A binder at this site has two chemical jobs: covering exposed hydrophobic side chains, and accommodating the acidic groups among them, which are costly to take out of water without a hydrogen-bond partner. The target is a DUF2314 domain-containing protein from Pseudomonas, and the binder is a 126-residue nanobody. Every structure and outcome described here is computed rather than measured.

Target sequence: MDGGKFDGYDLERFNALLAEELGLTADELQTWMQEERERVDENGQLIGHAVTFRPDMPFDLRARVRGMAGEYVAHTGIIPLDA

Starting nanobody: QVQLQESGGGLVQAGGSLTLSCAVSGLTLSTYASGWFRQAPGKEREFVAAITISGAYTYYTDSVKGRFTISRDNAKNTVFLQMNSLKPEDTAVYYCAAIRRYFRDELPRPEEYHYWGQGTQVTVSS

Predicted structure:
Amino acid sequence: MDGGKFDGYDLERFNALLAEELGLTADELQTWMQEERERVDENGQLIGHAVTFRPDMPFDLRARVRGMAGEYVAHTGIIPLDA
Amino acid sequence: QVQLQESGGGLVQAGGSLTLSCAVSGLTLSTYASGWFRQAPGKEREFVAAITISGAYTYYTDSVKGRFTISRDNAKNTVFLQMNSLKPEDTAVYYCAAIRRYFRDELPRPEEYHYWGQGTQVTVSS
């Protein structure tokens, strides 16, 4: 796979910070995140992220997630990946 | 119908610069993540750069980091790749691509992208 030789450091770091913001380990986020989407304001500017979890996520784990904004959706602020 | 059309390729001397453009029609680019891939003769298509839906995050393969910059102009529905300090090893057909899916634990593989351009040739002479 030609994508295996790119700099993945920033993506790995983004996912680690996202997990921390949600109160999850990186492994838990990797297992249970179905989708991450960027939340934008009416001008198209990033204001945060929305994470949709798999519908089979265990209730006890889902109950610990910070920022829940729907049954399987959590919201975060902006993830500060660079300076 | 969706079309992605690359332009800006050509012949350039080593150390030179080129700007590739990818004009998009049939979709609203601000709702897609976009990327650039390249394929040299006899090699597999490889990832070059990606930009997220908002444009707030960009990612690069190691060999181009610091030399190439992906960007996007939503008003023009166009994705760009600024290529500086070009090397003969950068010689390839460059493809732009777009995907509706959001990133997870890794960037999308080429087979996951929904839309592709026809490609534009970049040739860097030594």
């Amino acid at each position: 796979m030609d994508g295996g030789k790119f700099d993945g450091y920033d993506l790995e770091r983004f996912n680690a910070l996202l997990a921390e913001e949600l109160g999850l380990t990186a492994d838990e986020l990797q297992t249970w995140m179905q989708e991450e989407r960027e939340r934008v304001d009416e001008n198209g500017q990033l204001i945060g992220h929305a994470v949709t979890f798999r519908p089979d996520m265990p209730f006890d784990l889902r109950a610990r997630v910070r920022g829940m904004a729907g049954e399987y959706v959590a919201h975060t602020g902006i993830i500060p990946l660079d300076a | 119908q969706v079309q992605l059309q690359e332009s800006g390729g050509g012949l350039v001397q080593a150390g030179g610069s080129l700007t590739l453009s990818c004009a998009v029609s049939g979709l609203t680019l601000s709702t897609y993540a976009s990327g650039w891939f390249r394929q040299a003769p006899g090699k597999e298509r490889e990832f070059v750069a990606a930009i997220t839906i908002s444009g707030a995050y960009t990612y690069y393969t190691d060999s181009v980091k610091g030399r190439f910059t992906i960007s996007r102009d939503n008003a023009k529905n166009t994705v760009f790749l600024q290529m500086n300090s070009l090397k003969p090893e950068d010689t390839a057909v460059y493809y732009c691509a777009a995907i509706r899916r959001y990133f997870r634990d890794e960037l999308p593989r080429p087979e996951e992208y929904h839309y592709w351009g026809q490609g534009t040739q970049v040739t860097v002479s030594s």

Numbering is sequential along each chain, not by an antibody scheme. In the starting model, the nanobody's CDR2 loop meets target Glu38 and the hydrophobic Leu11, Phe14, Leu46 and Leu81, while CDR3 reaches target Asn15, Gln30 and Glu36. Each variant is made from the parent, the best design so far. Mutated residues are always the binder's, and their contact partners the target's.

## Ile53Pro/Arg104Lys

Ile53 in CDR2 and Arg104 in CDR3 make backbone hydrogen bonds to target Glu38 and Asn15, respectively. The predicted outcome, relative to the starting design, is a gain, and this variant becomes the parent. Pro53 only grazes Glu38, while Lys104 keeps the Asn15 bond and adds contact with Gln34. Proline may stiffen CDR2 usefully, but neither mutation is tested alone.

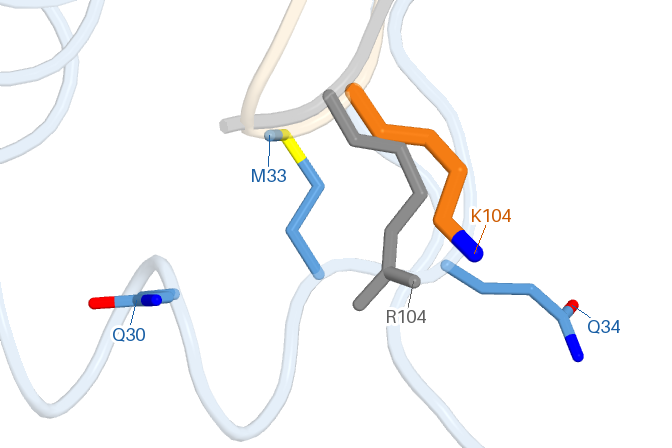
Arg104Lys near target Gln30, Met33 and Gln34, with the old side chain gray, the new one orange and target residues blue. In every panel, a dashed line is a polar contact in that particular model; the text follows the consensus of the predictions, so the two can differ.

## Tyr59His/Tyr102Phe

Tyr59 rests against target Phe6, Asp10 and Leu11, and Tyr102 against Glu36 and Arg37. Versus the parent, this variant is predicted to bind worse. It has no reliable pose, though the smaller, more polar histidine may cover the hydrophobic patch less well.

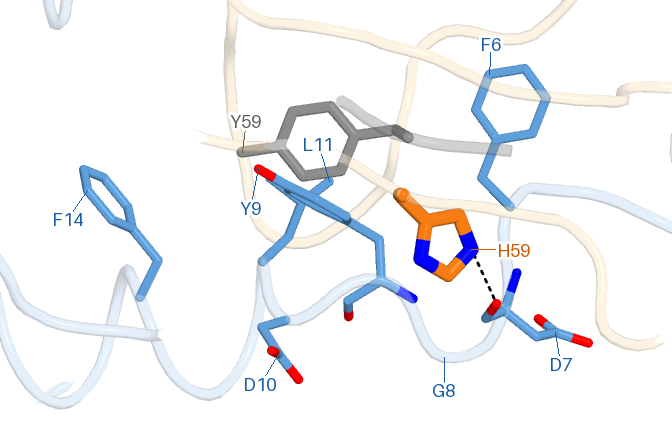
Tyr59His near target Phe6, Asp10 and Leu11.

## Ser54Asp/Asp105Tyr

Ser54 hydrogen-bonds to target Glu38 through both backbone and side chain, and Asp105 touches Gln30. The mutations render the binder far less potent in the prediction, and its placement is uncertain. A likely cause is the exchange of a hydroxyl donor for a carboxylate that repels Glu38.

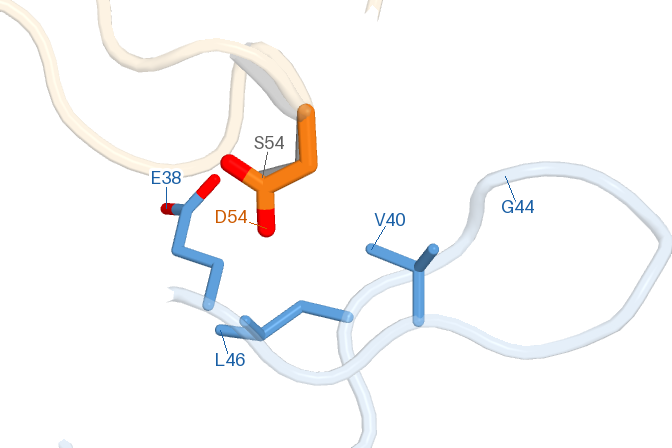
Ser54Asp, laid onto the parent's pose, near target Glu38, Val40 and Leu46.

## Tyr59Asp/Tyr102Phe

Tyr59, on target Phe6, Asp10 and Leu11, now becomes acidic, while Tyr102, on Glu36 and Arg37, again loses its hydroxyl. Predicted affinity falls steeply, with no dependable pose. Since Tyr59His/Tyr102Phe suffers less, aspartate seems the poorer residue at 59, plausibly because it lacks a ring and repels Asp10.

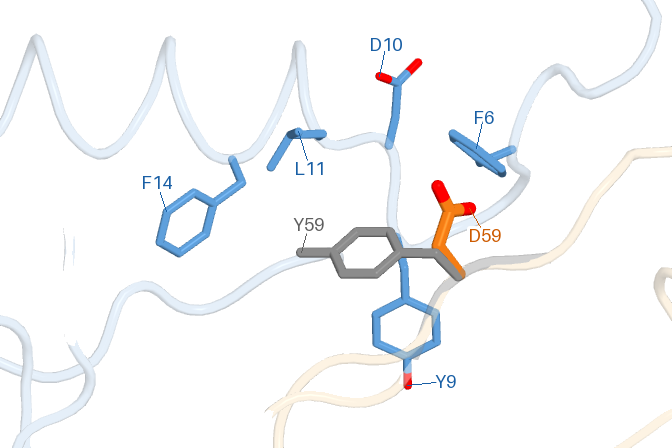
Tyr59Asp, laid onto the parent's pose, near target Phe6, Asp10 and Leu11.

## Phe103Gly/Asp105Leu

Phe103 only brushes target Leu11 and Glu36, and Asp105 lies against Gln30. With these mutations the modelled interaction is reinforced, and both are carried forward. Leu105 contacts Asn15, Gln30 and Met33 and makes a backbone hydrogen bond to Asn15, while binder Lys104 loses its own. The framework gains contacts with target Gly3 and Asp7. Leucine probably suits this acidic target better than aspartate, and glycine may let the loop settle, but their shares are unknown.

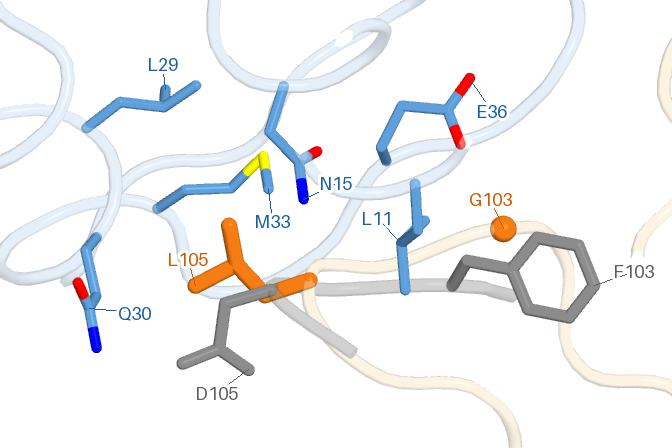
Phe103Gly/Asp105Leu near target Asn15, Gln30, Met33 and Glu36.

## Thr52Val/Tyr57Thr

Thr52 hydrogen-bonds to target Glu38. Tyr57 sits among Phe14, Leu46, His49 and Leu81, hydrogen-bonding to His49 and the Ile79 backbone. The computed outcome against the parent is a large loss, and no convincing pose emerges. Valine has no hydroxyl for Glu38, and threonine is probably too short to replace the ring.

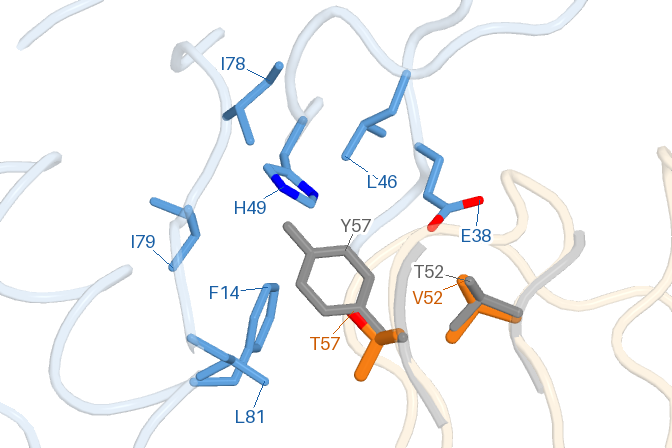
Thr52Val/Tyr57Thr, laid onto the parent's pose, near target Glu38, His49 and Ile79.

## Pro53Phe/Ser54Asn

Pro53 makes slight contact with target Glu38, which Ser54 holds by hydrogen bonds. Compared with the parent, the variant is expected to bind far worse. Its pose is unresolved, but asparagine may misplace the donor, or phenylalanine may disturb the loop.

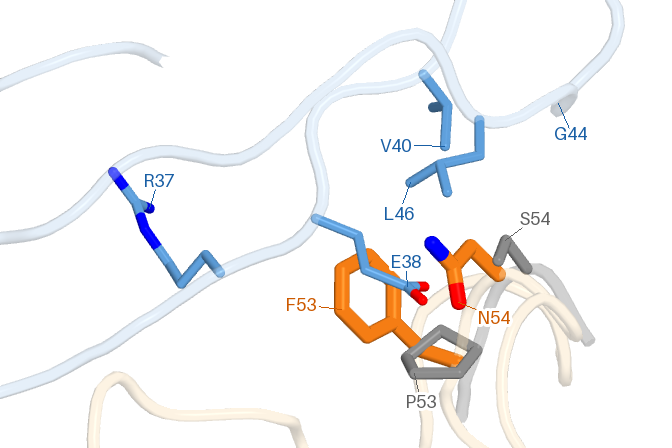
Pro53Phe/Ser54Asn, laid onto the parent's pose, near target Glu38 and Val40.

## Ser54Arg/Tyr57Asp

Ser54 bonds to target Glu38, and Tyr57 occupies the pocket beside His49. These mutations leave the binder much less potent by prediction, without a trustworthy pose. Arginine could in principle pair with Glu38, but its bulk, or a charge in the hydrophobic pocket, may outweigh that.

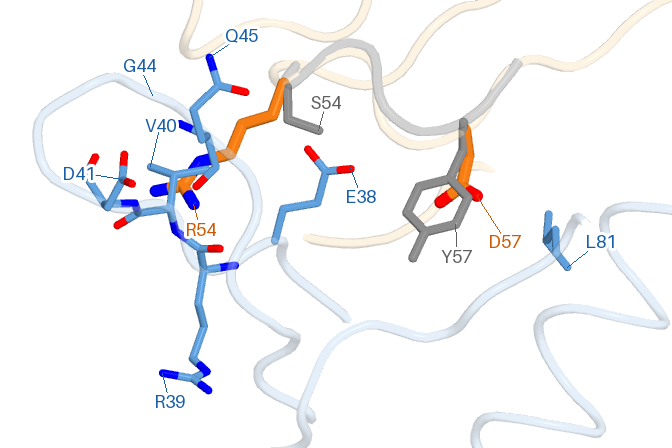
Ser54Arg/Tyr57Asp, laid onto the parent's pose, near target Glu38, Val40 and Leu81.

## Tyr57Ile/Lys104Thr

Tyr57 contacts target Phe14, Leu46, His49 and Leu81, whereas Lys104 has no stable partner in this parent. Where both are replaced, computed affinity drops sharply and the binder cannot be placed reliably. Isoleucine is hydrophobic but lacks tyrosine's reach and hydroxyl, which may explain the loss.

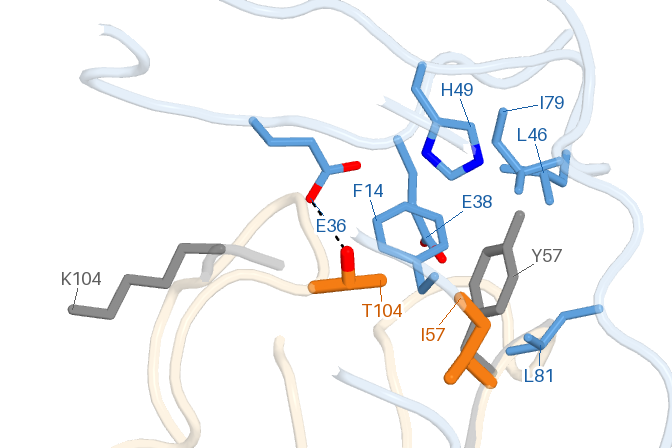
Tyr57Ile/Lys104Thr near target Phe14, Glu36, Leu46 and His49.

## Pro53Tyr/Tyr57Glu

Pro53 skims target Glu38, and Tyr57 bonds to His49 and Ile79. The mutations severely undermine the predicted interaction, leaving no firm pose. Glutamate is presumably costly to bury among hydrophobic residues so near Glu38.

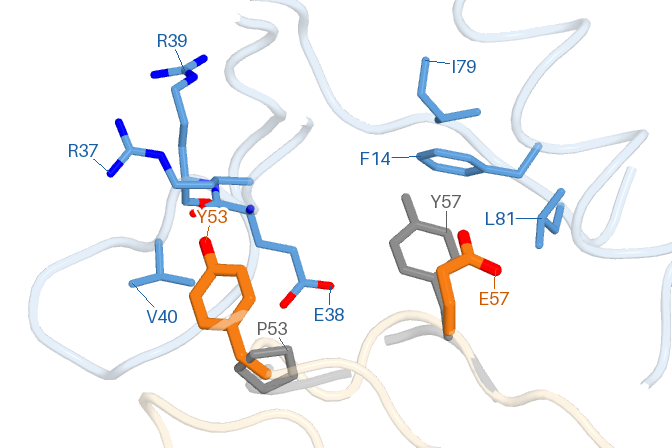
Pro53Tyr/Tyr57Glu, laid onto the parent's pose, near target Phe14, Glu38 and Leu81.

## Ser54Asn/Gly103Arg

Ser54 bonds to target Glu38, and Gly103 hardly meets Glu36. Set against the parent, the predicted result is a heavy loss, with uncertain geometry. Both variants carrying Asn54 fare badly, which suggests that serine's small size matters, although neither isolates it.

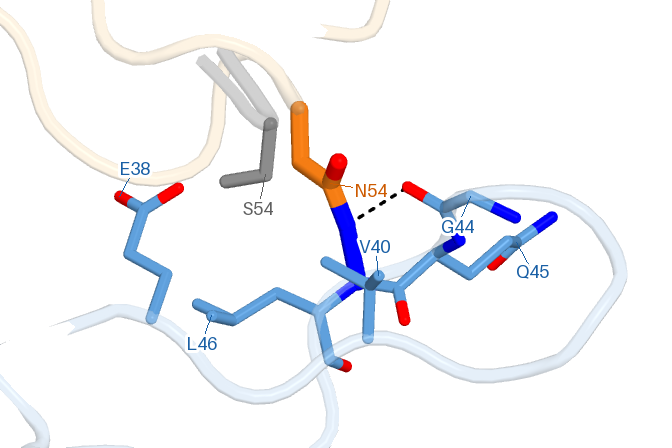
Ser54Asn near target Glu38, Val40 and Leu46.

## Pro53Arg/Tyr57Trp

Pro53 lies at the edge of target Glu38, and Tyr57 fills the His49 pocket. The variant is modelled as binding far worse than the parent and finds no clear pose. Tryptophan is larger and has no hydroxyl, so aromaticity alone may not suffice, though Arg53 could also contribute.

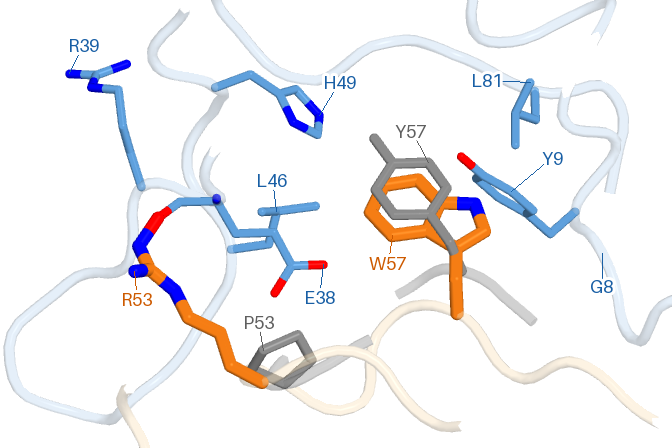
Pro53Arg/Tyr57Trp near target Glu38, Leu46, His49 and Leu81.

## Pro53Trp/Gly103Tyr

Pro53 and Gly103 make only glancing contact with target Glu38 and Glu36, respectively. The two aromatics greatly reduce the binder's predicted potency. Trp53 lies against Glu38 and Val40, and Tyr103 grazes Gln34, so the contacts do not explain the loss. Proline and glycine may matter through loop shape.

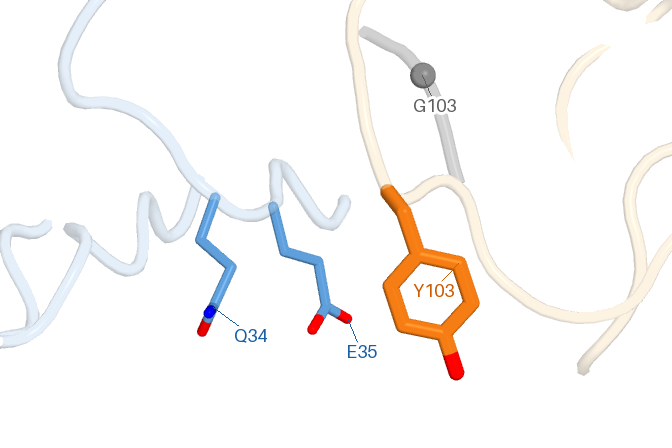
Gly103Tyr near target Gln34 and Glu35, with the parent laid onto the new pose.

## Tyr102Trp/Pro108Leu

Tyr102 now only brushes target Glu35 and Glu36, and Pro108 has no consistent contact. With both mutations made, predicted affinity climbs, and this variant becomes the parent. Trp102 hydrogen-bonds to Glu36, including a backbone-to-backbone bond, and Leu108 rests on Leu11.

The pose shifts: binder Lys104 bonds to target Asn15 and Gln30, and binder Tyr59 reaches Leu81, while framework contacts with target Gly3, Lys5 and Asp7 are lost. Pairing with the target's strand and covering Leu11 may both contribute.

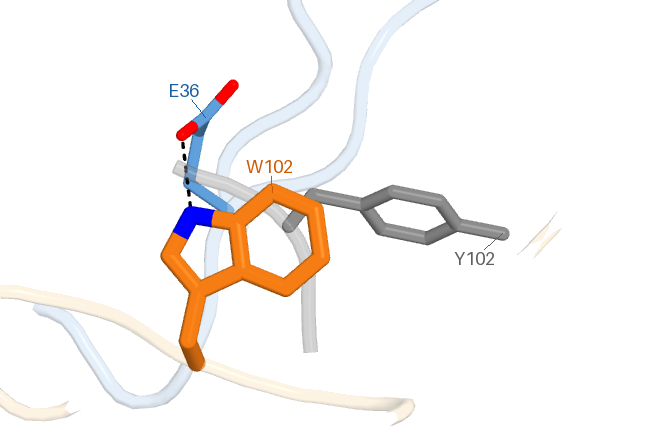
Tyr102Trp near target Glu36, with the previous parent laid onto the new pose.

## Tyr57Arg/Tyr59Arg

Tyr57 holds the target's His49 pocket, and Tyr59 covers Asp10, Leu11 and Leu81. With two arginines, the computed interaction is badly undermined and the pose is undefined. Complementing the target's negative charge apparently cannot replace the fit of the rings.

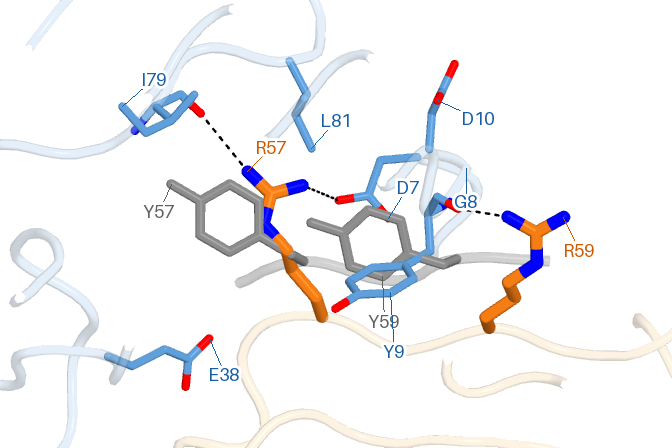
Tyr57Arg/Tyr59Arg near target Asp10, Glu38 and Leu81.

## Thr52Asp/Tyr59Phe

Thr52 touches and hydrogen-bonds to target Glu38, and Tyr59 lies over Asp10, Leu11 and Leu81. The expected outcome relative to the parent is a large loss, with no secure pose. Repulsion between Asp52 and Glu38 is a likely cause, though the missing hydroxyl at 59 cannot be excluded.

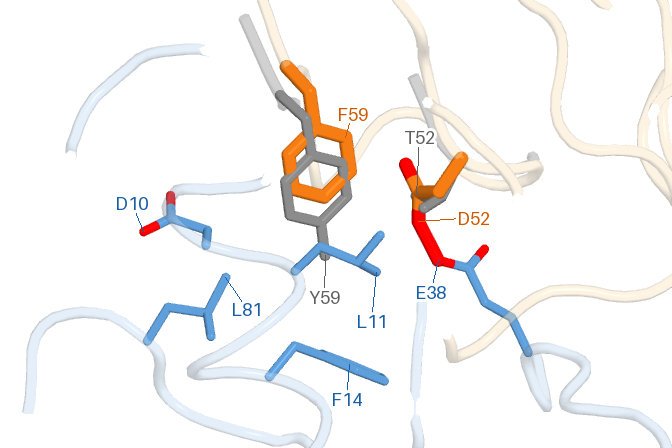
Thr52Asp/Tyr59Phe near target Asp10, Leu11 and Glu38.

## Lys104Glu/Leu108Tyr

Lys104 bonds to target Asn15 and the Gln30 backbone, and Leu108 touches Leu11. Versus the parent, predicted binding is far worse. Glu104 merely touches Asn15, and although Tyr108 contacts Phe6 and Leu11, binder Leu107 leaves Leu11 and binder Trp102 loses a bond to Glu36. Charge reversal, crowding at 108 or both may unsettle CDR3.

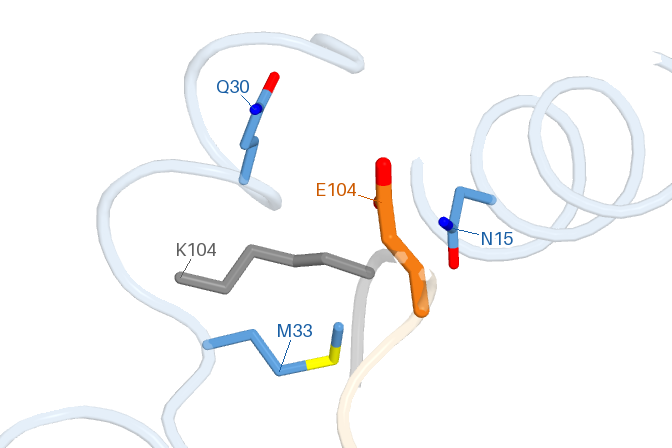
Lys104Glu near target Asn15, Gln30 and Met33.

## Tyr59Leu/Lys104His

Tyr59 covers target Asp10, Leu11 and Leu81, while Lys104 links Asn15 and Gln30. The mutations render the modelled binder far less potent. In a shifted pose, Leu59 meets Phe6 and Leu11, and His104 contacts Leu11 and Phe14 and bonds to Glu36. Binder Trp102 loses its Glu36 bonds and binder Leu107 leaves Leu11, so the new contacts seem to displace more valuable ones.

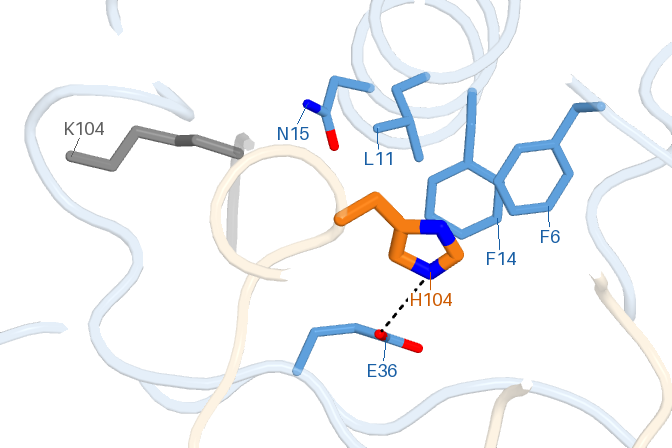
Lys104His near target Leu11, Phe14 and Glu36, with the parent laid onto the new pose.

## Tyr57Asp/Gly103Ser

Tyr57 sits in the target's His49 pocket, and Gly103 skims Met33, Glu35 and Glu36. Where these mutations are made, predicted affinity plunges and no reliable pose remains. As with the other replacements at 57, losing tyrosine's packing and hydrogen bonds is the probable reason.

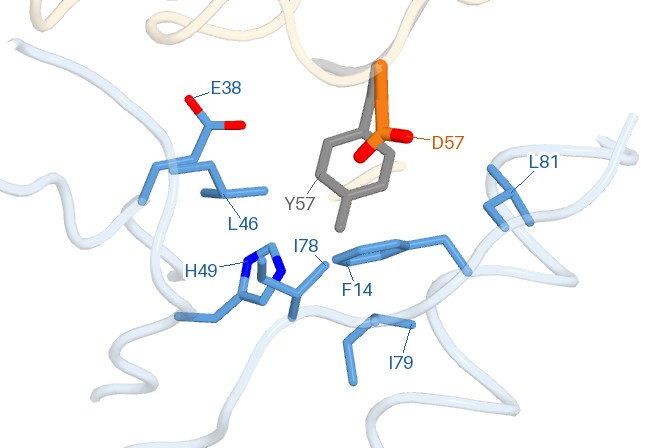
Tyr57Asp, laid onto the parent's pose, near target Phe14, Leu46 and His49.

## What the target wants

The best design is Ile53Pro/Tyr102Trp/Phe103Gly/Arg104Lys/Asp105Leu/Pro108Leu. It is predicted to bind far better than the start, with moderate confidence in the interface.

Final sequence: QVQLQESGGGLVQAGGSLTLSCAVSGLTLSTYASGWFRQAPGKEREFVAAITPSGAYTYYTDSVKGRFTISRDNAKNTVFLQMNSLKPEDTAVYYCAAIRRWGKLELLRPEEYHYWGQGTQVTVSS

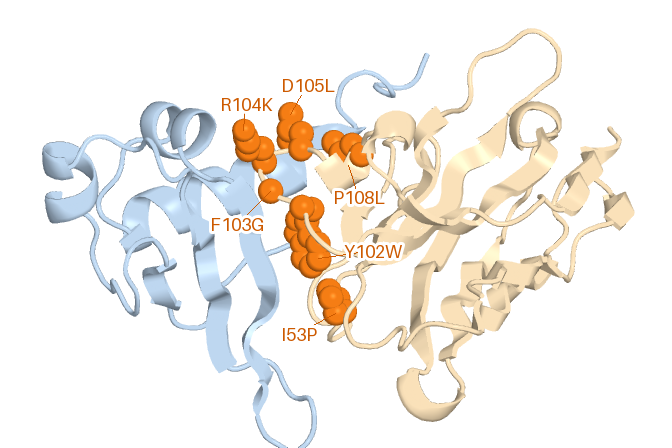
The final complex, with the target pale blue, the binder pale orange and side chains that differ from the start as orange spheres.

In CDR2, the predictions favor small hydroxyl donors, Thr52 and Ser54, against target Glu38. They favor Tyr57, whose ring fits among target Phe14, Leu46 and Leu81 while it bonds to His49 and Ile79, and Tyr59 over target Asp10, Leu11 and Leu81.

In CDR3, they favor Arg101 forming a salt bridge with target Glu35, Trp102 bonding to target Glu36, and Lys104 bonding to target Asn15 and Gln30. Aliphatic side chains suit binder positions 105, 107 and 108, whose leucines all end up against target Leu11. Binder Pro53 and Gly103 touch little and may serve loop shape.

The predictions disfavor variants that replace either CDR2 tyrosine, put acids at binder positions 52, 54, 57, 59 or 104, or add bulk at 53, 54 or 103. Because the mutations all come in pairs, these preferences at single positions remain inferences.